# Designing a minibinder against a Burkholderia universal stress protein

Target, a Burkholderia universal stress protein: MYERIFAALDGSRSARLALDEAITLARDSGSLIIALCVVSDTPRIADVDSGYIDQRDPAGLAADEAAIAASDAETAFQLAGVRGIAQTIDACGENVSDVLARAAAEYDADLIVIGTHGRRGVRRLLLGSVAESLVRIADRPVLVVREGARACAGM

Starting minibinder: MKEIIVNNDEEAEEFIASLEKNRPVRPIMLTLLRRLVRFFPFDNDPIPERELIFAVKGKDENSTYYFVFTKKDDGKVRLEYAFVEKQ

Predicted structure:
Amino acid sequence: MYERIFAALDGSRSARLALDEAITLARDSGSLIIALCVVSDTPRIADVDSGYIDQRDPAGLAADEAAIAASDAETAFQLAGVRGIAQTIDACGENVSDVLARAAAEYDADLIVIGTHGRRGVRRLLLGSVAESLVRIADRPVLVVREGARACAGM
Amino acid sequence: MKEIIVNNDEEAEEFIASLEKNRPVRPIMLTLLRRLVRFFPFDNDPIPERELIFAVKGKDENSTYYFVFTKKDDGKVRLEYAFVEKQ
């Protein structure tokens, strides 16, 4: 039985750093990586005053970004020589952390890896809202990956 | 909430050894933690490239253990501090 690492994708730099850490761990242990990008279904209101109606599916914009993130993850798996799958899933209005925790459980993941832009405290960690919620509700270990102070402009 | 601050290599080794002895978390979690930890001298580098925060529930399920590492360009990690939070 080998380990299964669940990686959360959102197309951000922090999520990419988290994926890189998951790949490093998988190369060391021979783990399977399951990368999931959660699609947020946000309706776009048509602009009837201008006479232009955006006929693209509002989820298509988020879906397009999710598809790119998933494709990039699959390329990274191939280049690194690790076993991985990348998928997208529509949250359908659910909280993103709840979707991630449920998916990780369904995949029987041993570890969840997620990126964050959360702030560093003097004696305490300040995680982003998704990462903080996931740590609280997940029934498995969570590895939160944050950029170093130099990489975070405007902190 | 209990916080453990690591000030040097000896304290880091003692802390990790205590986790292996007392096993406050499941054994598989210690194995995963070990893969993140590389025993090396404390580095005076003031700016890490990224932080890794390993969060895991304790055996009693009423506590969460946090292990805060810094990772440098060369791939080395260093345990900066750890703490436990009760739910």

All structures and effects described here are a model's predictions, plausible but never checked by measurement.

## The strand pairing and its surroundings

What threonine 31 to arginine with alanine 55 to valine produces is weaker predicted binding than the starting design. Position 31 makes no lasting contact either way. Val55, in the binder's second strand, keeps alanine's packing on target Val135 and its backbone hydrogen bond to target Val142. However, the binder shifts, and its Arg35 loses a salt bridge to target Asp28. A branched side chain may crowd the paired strands, though neither change is tested alone.

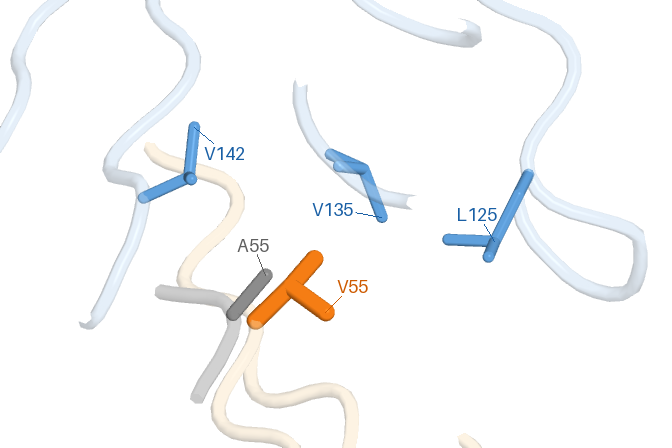
Alanine 55 to valine near target Leu125, Val135 and Val142, with the old side chain gray, the new one orange and target residues blue. The close-ups each come from a single predicted structure, whose polar contacts are dashed; some don't hold up in repeat predictions, and the text doesn't count them.

Against the starting design, arginine 50 to phenylalanine with phenylalanine 83 to aspartate likely loses heavily on binding. The model finds no convincing placement for this variant. The binder's Arg50 forms a salt bridge with target Glu21, which phenylalanine cannot replace, and aspartate puts a short, charged group where Phe83 rests on target Leu125. Either could be responsible.

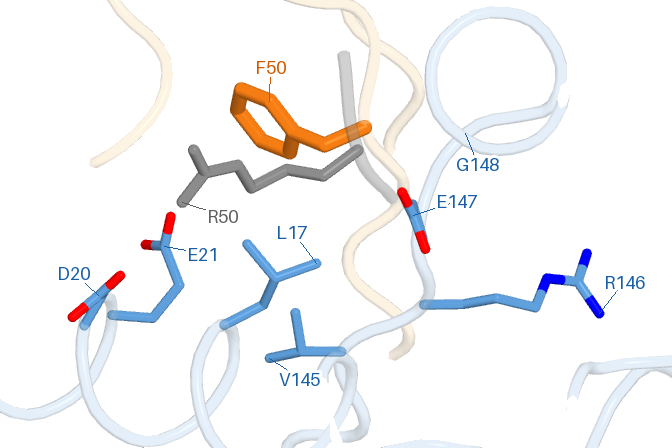
Arginine 50 to phenylalanine, with target Asp20, Glu21 and Val145.

Proline 24 to asparagine with isoleucine 28 to alanine is predicted to make the binder hold the target better. The contacts do not explain why: loop position 24 stays clear of the target, and shortening Ile28 in the second helix removes only a graze with target Glu3. This variant becomes the current lead.

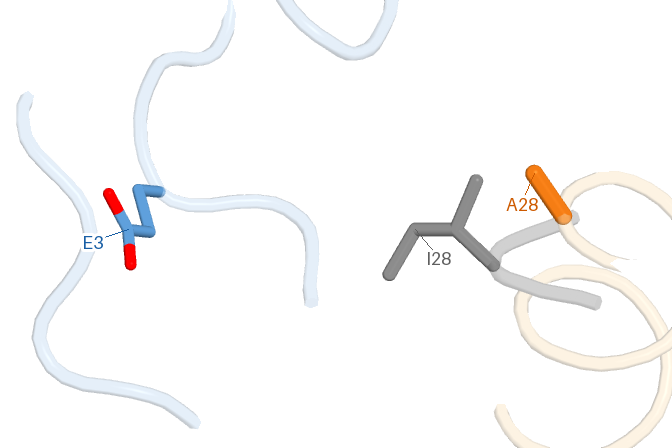
Isoleucine 28 to alanine beside target Glu3.

What comes of leucine 36 to tyrosine, glutamate 49 to aspartate, phenylalanine 54 to tyrosine and glutamate 85 to phenylalanine is much weaker predicted binding, with no reliable docking. In the current lead, Leu36 and Phe54 sit on target Leu143 and Pro141 respectively, nonpolar surfaces that may have no room for a tyrosine hydroxyl. The binder's Glu49 bonds to target Gly148 through its backbone, and its Glu85 only brushes target Leu125.

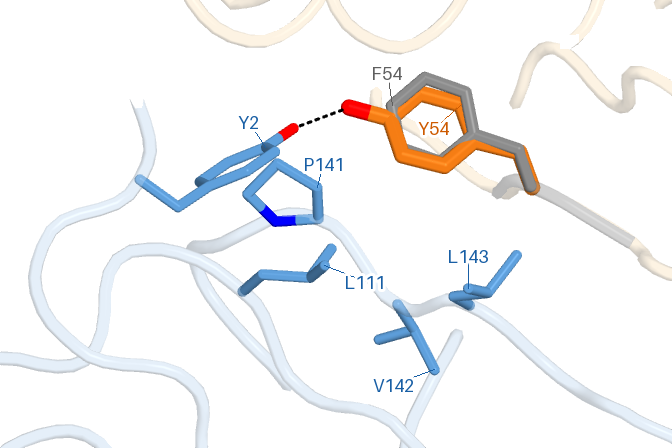
Phenylalanine 54 to tyrosine, with target Leu111, Pro141 and Leu143.

Against the current lead, leucine 52 to valine with phenylalanine 54 to histidine likely loses badly on binding. No dependable complex emerges. The binder's Leu52 lies against target Glu21 and Val145, and valine has less reach. Histidine offers target Pro141 a smaller, more polar ring. Both changes plausibly erode the strand's hydrophobic face.

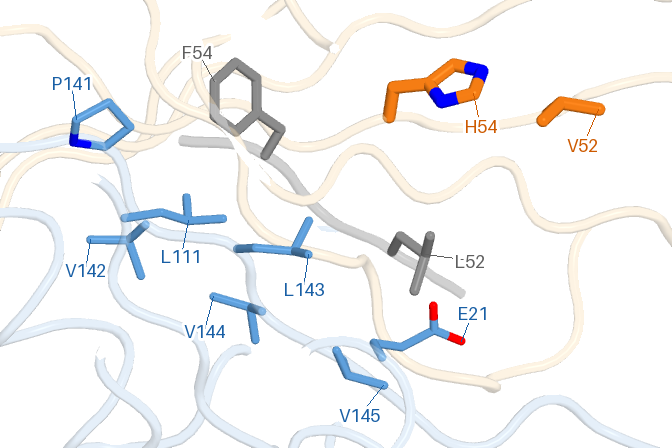
Leucine 52 to valine and phenylalanine 54 to histidine, laid onto the earlier design's pose near target Glu21, Pro141 and Val145.

## The charged contacts

Threonine 31 to valine, arginine 35 to glutamate, glutamate 51 to tryptophan and isoleucine 53 to asparagine are expected to make the binder bind far worse, and its position becomes uncertain. Thr31 only skims target Met1, but Glu35 would face target Asp28 with a like charge, and Trp51 cannot keep the salt bridge to target Arg146. Asn53 also replaces a nonpolar side chain lying against target Val144.

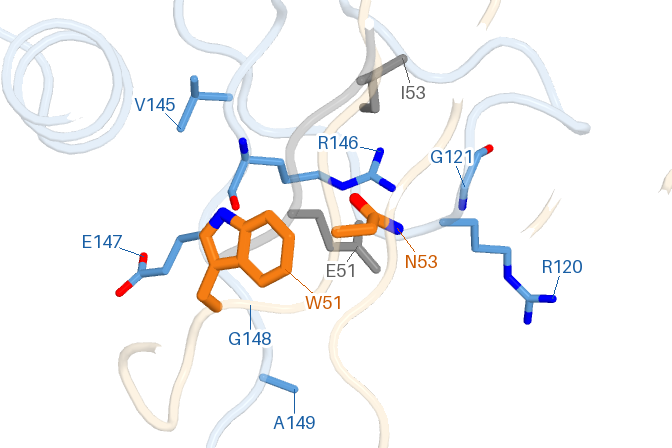
Glutamate 51 to tryptophan and isoleucine 53 to asparagine, laid onto the earlier design's pose near target Arg120, Val145 and Arg146.

What glutamate 51 to aspartate with lysine 71 to arginine produces is tighter predicted binding. Both preserve charge: Asp51 keeps the salt bridge and backbone bond to target Arg146, and Arg71, in the third strand, still pairs with target Glu21. The binder's Arg50 gains packing against target Leu17 and Val145, so the benefit may be a snugger local fit. This variant is now the current lead.

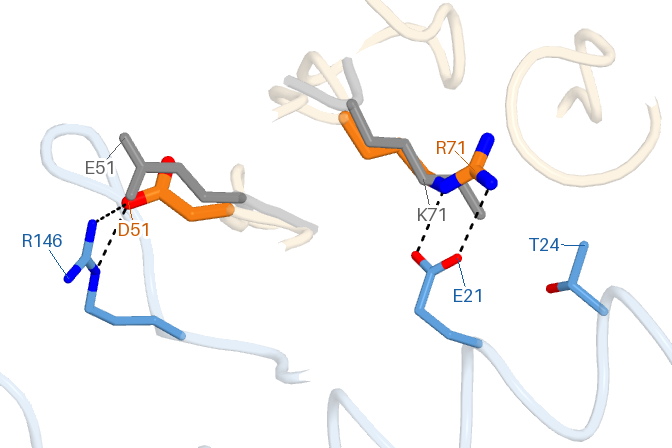
Glutamate 51 to aspartate and lysine 71 to arginine, with target Glu21, Thr24 and Arg146.

Against the current lead, arginine 35 to lysine, leucine 36 to aspartate, arginine 38 to asparagine and tyrosine 81 to leucine likely lose by a wide margin on binding. The model cannot settle on a complex. The binder's Arg35 and Arg38 both pair with target Asp28, and Arg35 also hydrogen bonds to target Ser29 and the Leu25 backbone, a network that lysine and asparagine probably cannot reproduce. Asp36 would bury a charge against target Leu25 and Leu143. The binder's Tyr81 hardly reaches target Leu125.

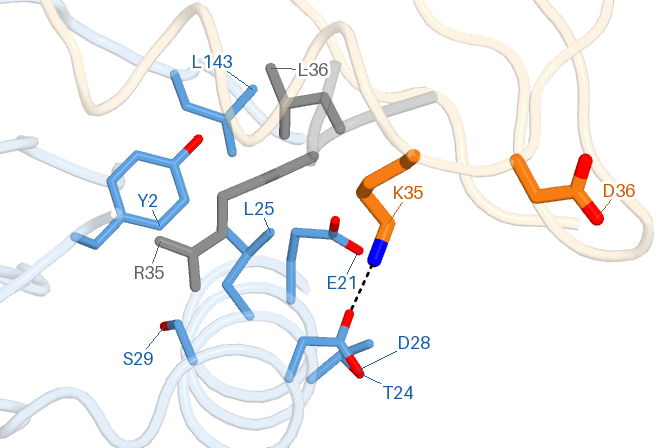
Arginine 35 to lysine and leucine 36 to aspartate, with target Leu25, Asp28, Ser29 and Leu143.

Proline 48 to phenylalanine with arginine 71 to methionine is predicted to make the binder bind much worse, leaving no trustworthy placement. Methionine cannot form Arg71's salt bridge with target Glu21. Pro48 makes only a glancing contact with target Arg13, but it may help shape the loop entering the second strand.

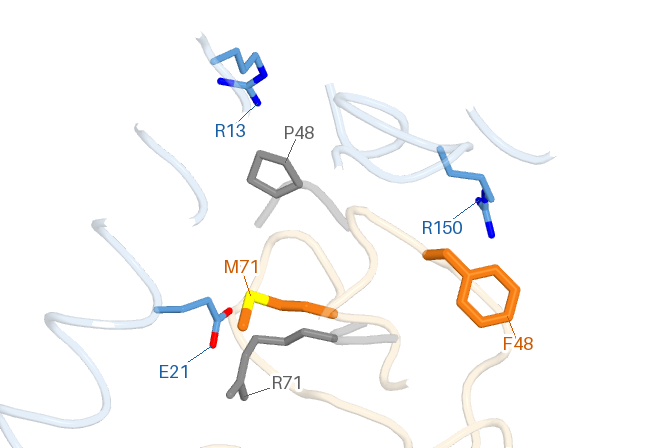
Proline 48 to phenylalanine and arginine 71 to methionine, laid onto the earlier design's pose near target Arg13, Glu21 and Arg150.

## The nonpolar patches

What phenylalanine 40 to leucine with alanine 55 to glutamine yields is far weaker predicted binding. The loop residue Phe40 covers target Thr24 and Asp28, whereas leucine just grazes Asp28. Gln55 retains alanine's contacts, but the binder's Tyr66 loses target Val135 and its Ile53 loses target Leu127. As with valine, extra bulk at 55 may disturb its neighbors, although the lost ring could matter as much.

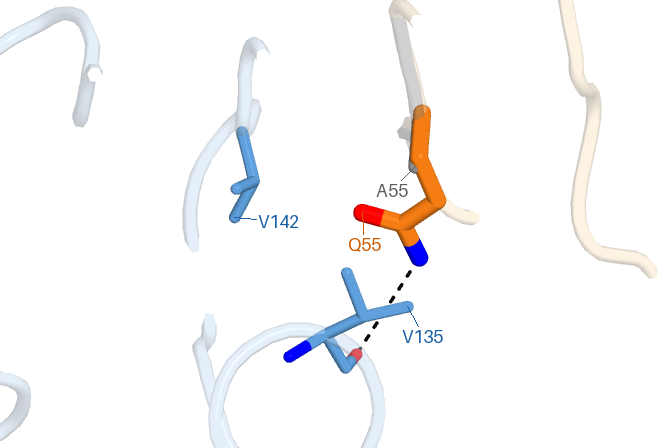
Alanine 55 to glutamine beside target Val135 and Val142.

Against the current lead, tyrosine 66 to tryptophan with phenylalanine 83 to lysine likely ties on binding. The larger Trp66 reaches beyond target Val135 to Leu125 and Leu127. Lys83 still leans on target Leu125, presumably through the hydrocarbon stretch that aspartate lacks. The changes may offset each other or both be neutral, and neither is kept.

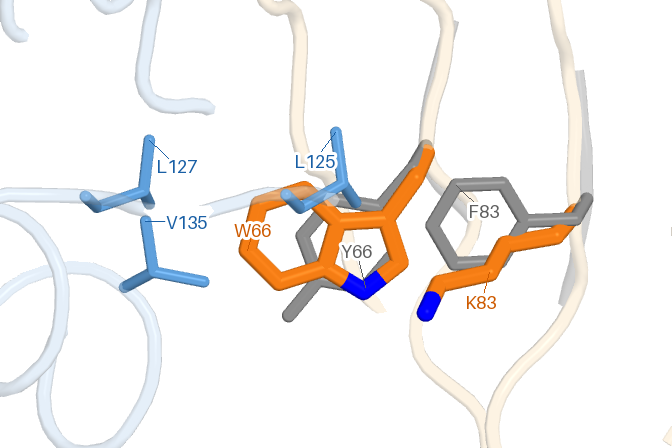
Tyrosine 66 to tryptophan and phenylalanine 83 to lysine, with target Leu125, Leu127 and Val135.

Methionine 29 to aspartate, threonine 31 to arginine, aspartate 51 to glutamate and phenylalanine 69 to methionine are predicted to make the binder bind better. The restored Glu51 forms salt bridges with target Arg120 and Arg146, where aspartate reaches only Arg146. That may help, but nothing isolates it. Asp29 and Met69 pick up faint contacts with target Pro141 and Leu143 respectively, and Arg31 has no lasting partner. All four changes carry forward into the current lead.

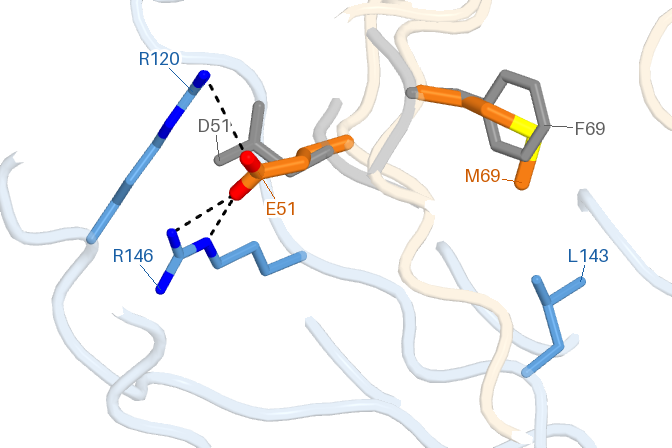
Aspartate 51 to glutamate and phenylalanine 69 to methionine, with target Arg120, Leu143 and Arg146.

What valine 25 to alanine with leucine 32 to methionine produces is weaker predicted binding. Loop position 25 stays off the target. In the second helix, Met32 trades leucine's contact with target Pro141 for one with target Leu111, and the binder's Phe83 slips off target Leu125. The hydrogen bonds that its Arg35 regains apparently do not compensate.

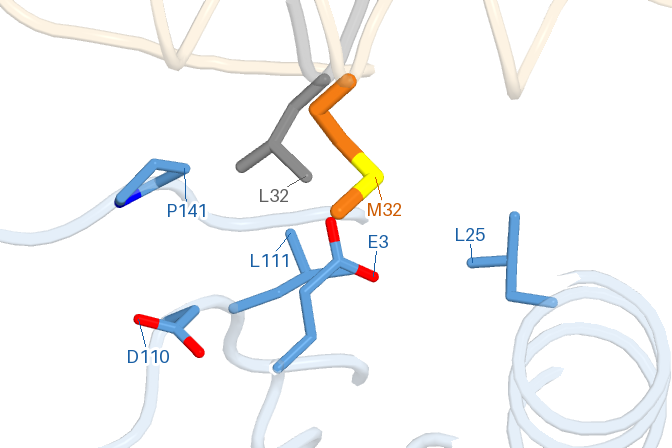
Leucine 32 to methionine, with target Leu25, Leu111 and Pro141.

## Around target Glu21

Against the current lead, glutamate 49 to leucine with arginine 50 to tyrosine likely loses on binding. Leu49 drops the backbone bond to target Gly148. Tyr50 still packs on target Glu21 and Val145, but offers Glu21 a hydrogen bond in place of a salt bridge. The binder moves, and its Arg38 separates from target Asp28.

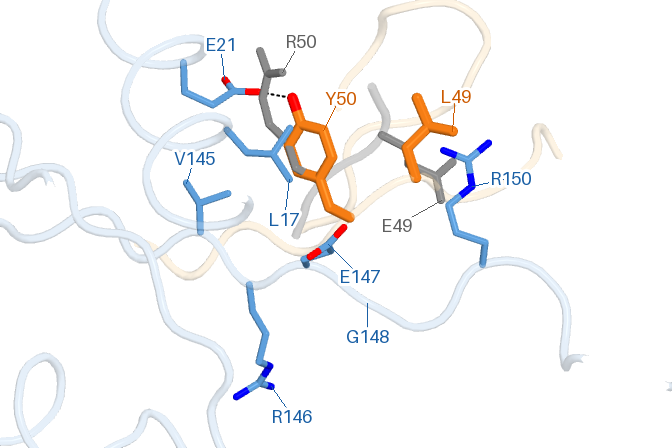
Glutamate 49 to leucine and arginine 50 to tyrosine, with target Glu21, Val145 and Gly148.

Arginine 50 to tyrosine with lysine 72 to leucine is expected to make the binder bind worse. Position 72 has no persistent target contact before or after. Tyr50 again reduces the salt bridge with target Glu21 to a hydrogen bond, and the binder shifts, lifting its Leu32 off target Pro141. Every variant with an aromatic residue at 50 falls behind, which suggests that arginine's charge matters.

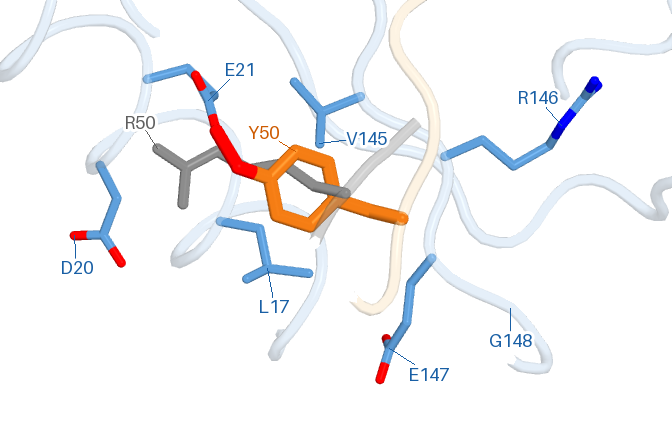
Arginine 50 to tyrosine, with target Leu17, Glu21 and Val145.

## What this target wants

The best design overall carries Asn24, Ala28, Asp29, Arg31, Met69 and Arg71, with Glu51 back as it began. It is modelled with confidence and predicted to bind far better than the start.

Final sequence: MKEIIVNNDEEAEEFIASLEKNRNVRPADLRLLRRLVRFFPFDNDPIPERELIFAVKGKDENSTYYFVMTRKDDGKVRLEYAFVEKQ

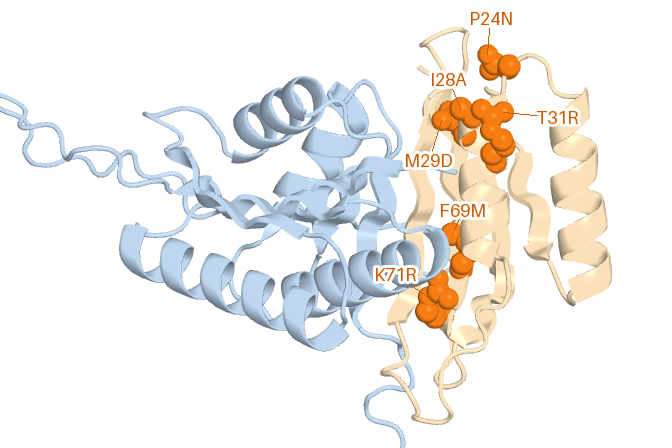
The final complex, with the target pale blue, the binder pale orange and side chains that differ from the start as orange spheres.

The predictions favor a binder strand whose residues 49, 51, 53 and 55 make backbone hydrogen bonds to target Gly148, Arg146, Val144 and Val142. Along it they favor nonpolar Leu52, Ile53 and Phe54, and a small Ala55. The binder's Leu32, Leu36 and Phe40 extend the packing over target Pro141, Leu143, Leu25 and Thr24, while its positions 66 and 83, by target Leu125, appear more forgiving.

They also favor matched charges: binder arginines at 35 and 38 for target Asp28, arginines at 50 and 71 for target Glu21, and an acid at 51 for target Arg146, with glutamate also reaching Arg120.

The predictions argue against removing or reversing those charges, putting polar groups at 36, 53 or 54, and enlarging 55. Since every variant combines changes, the evidence for any one position remains indirect.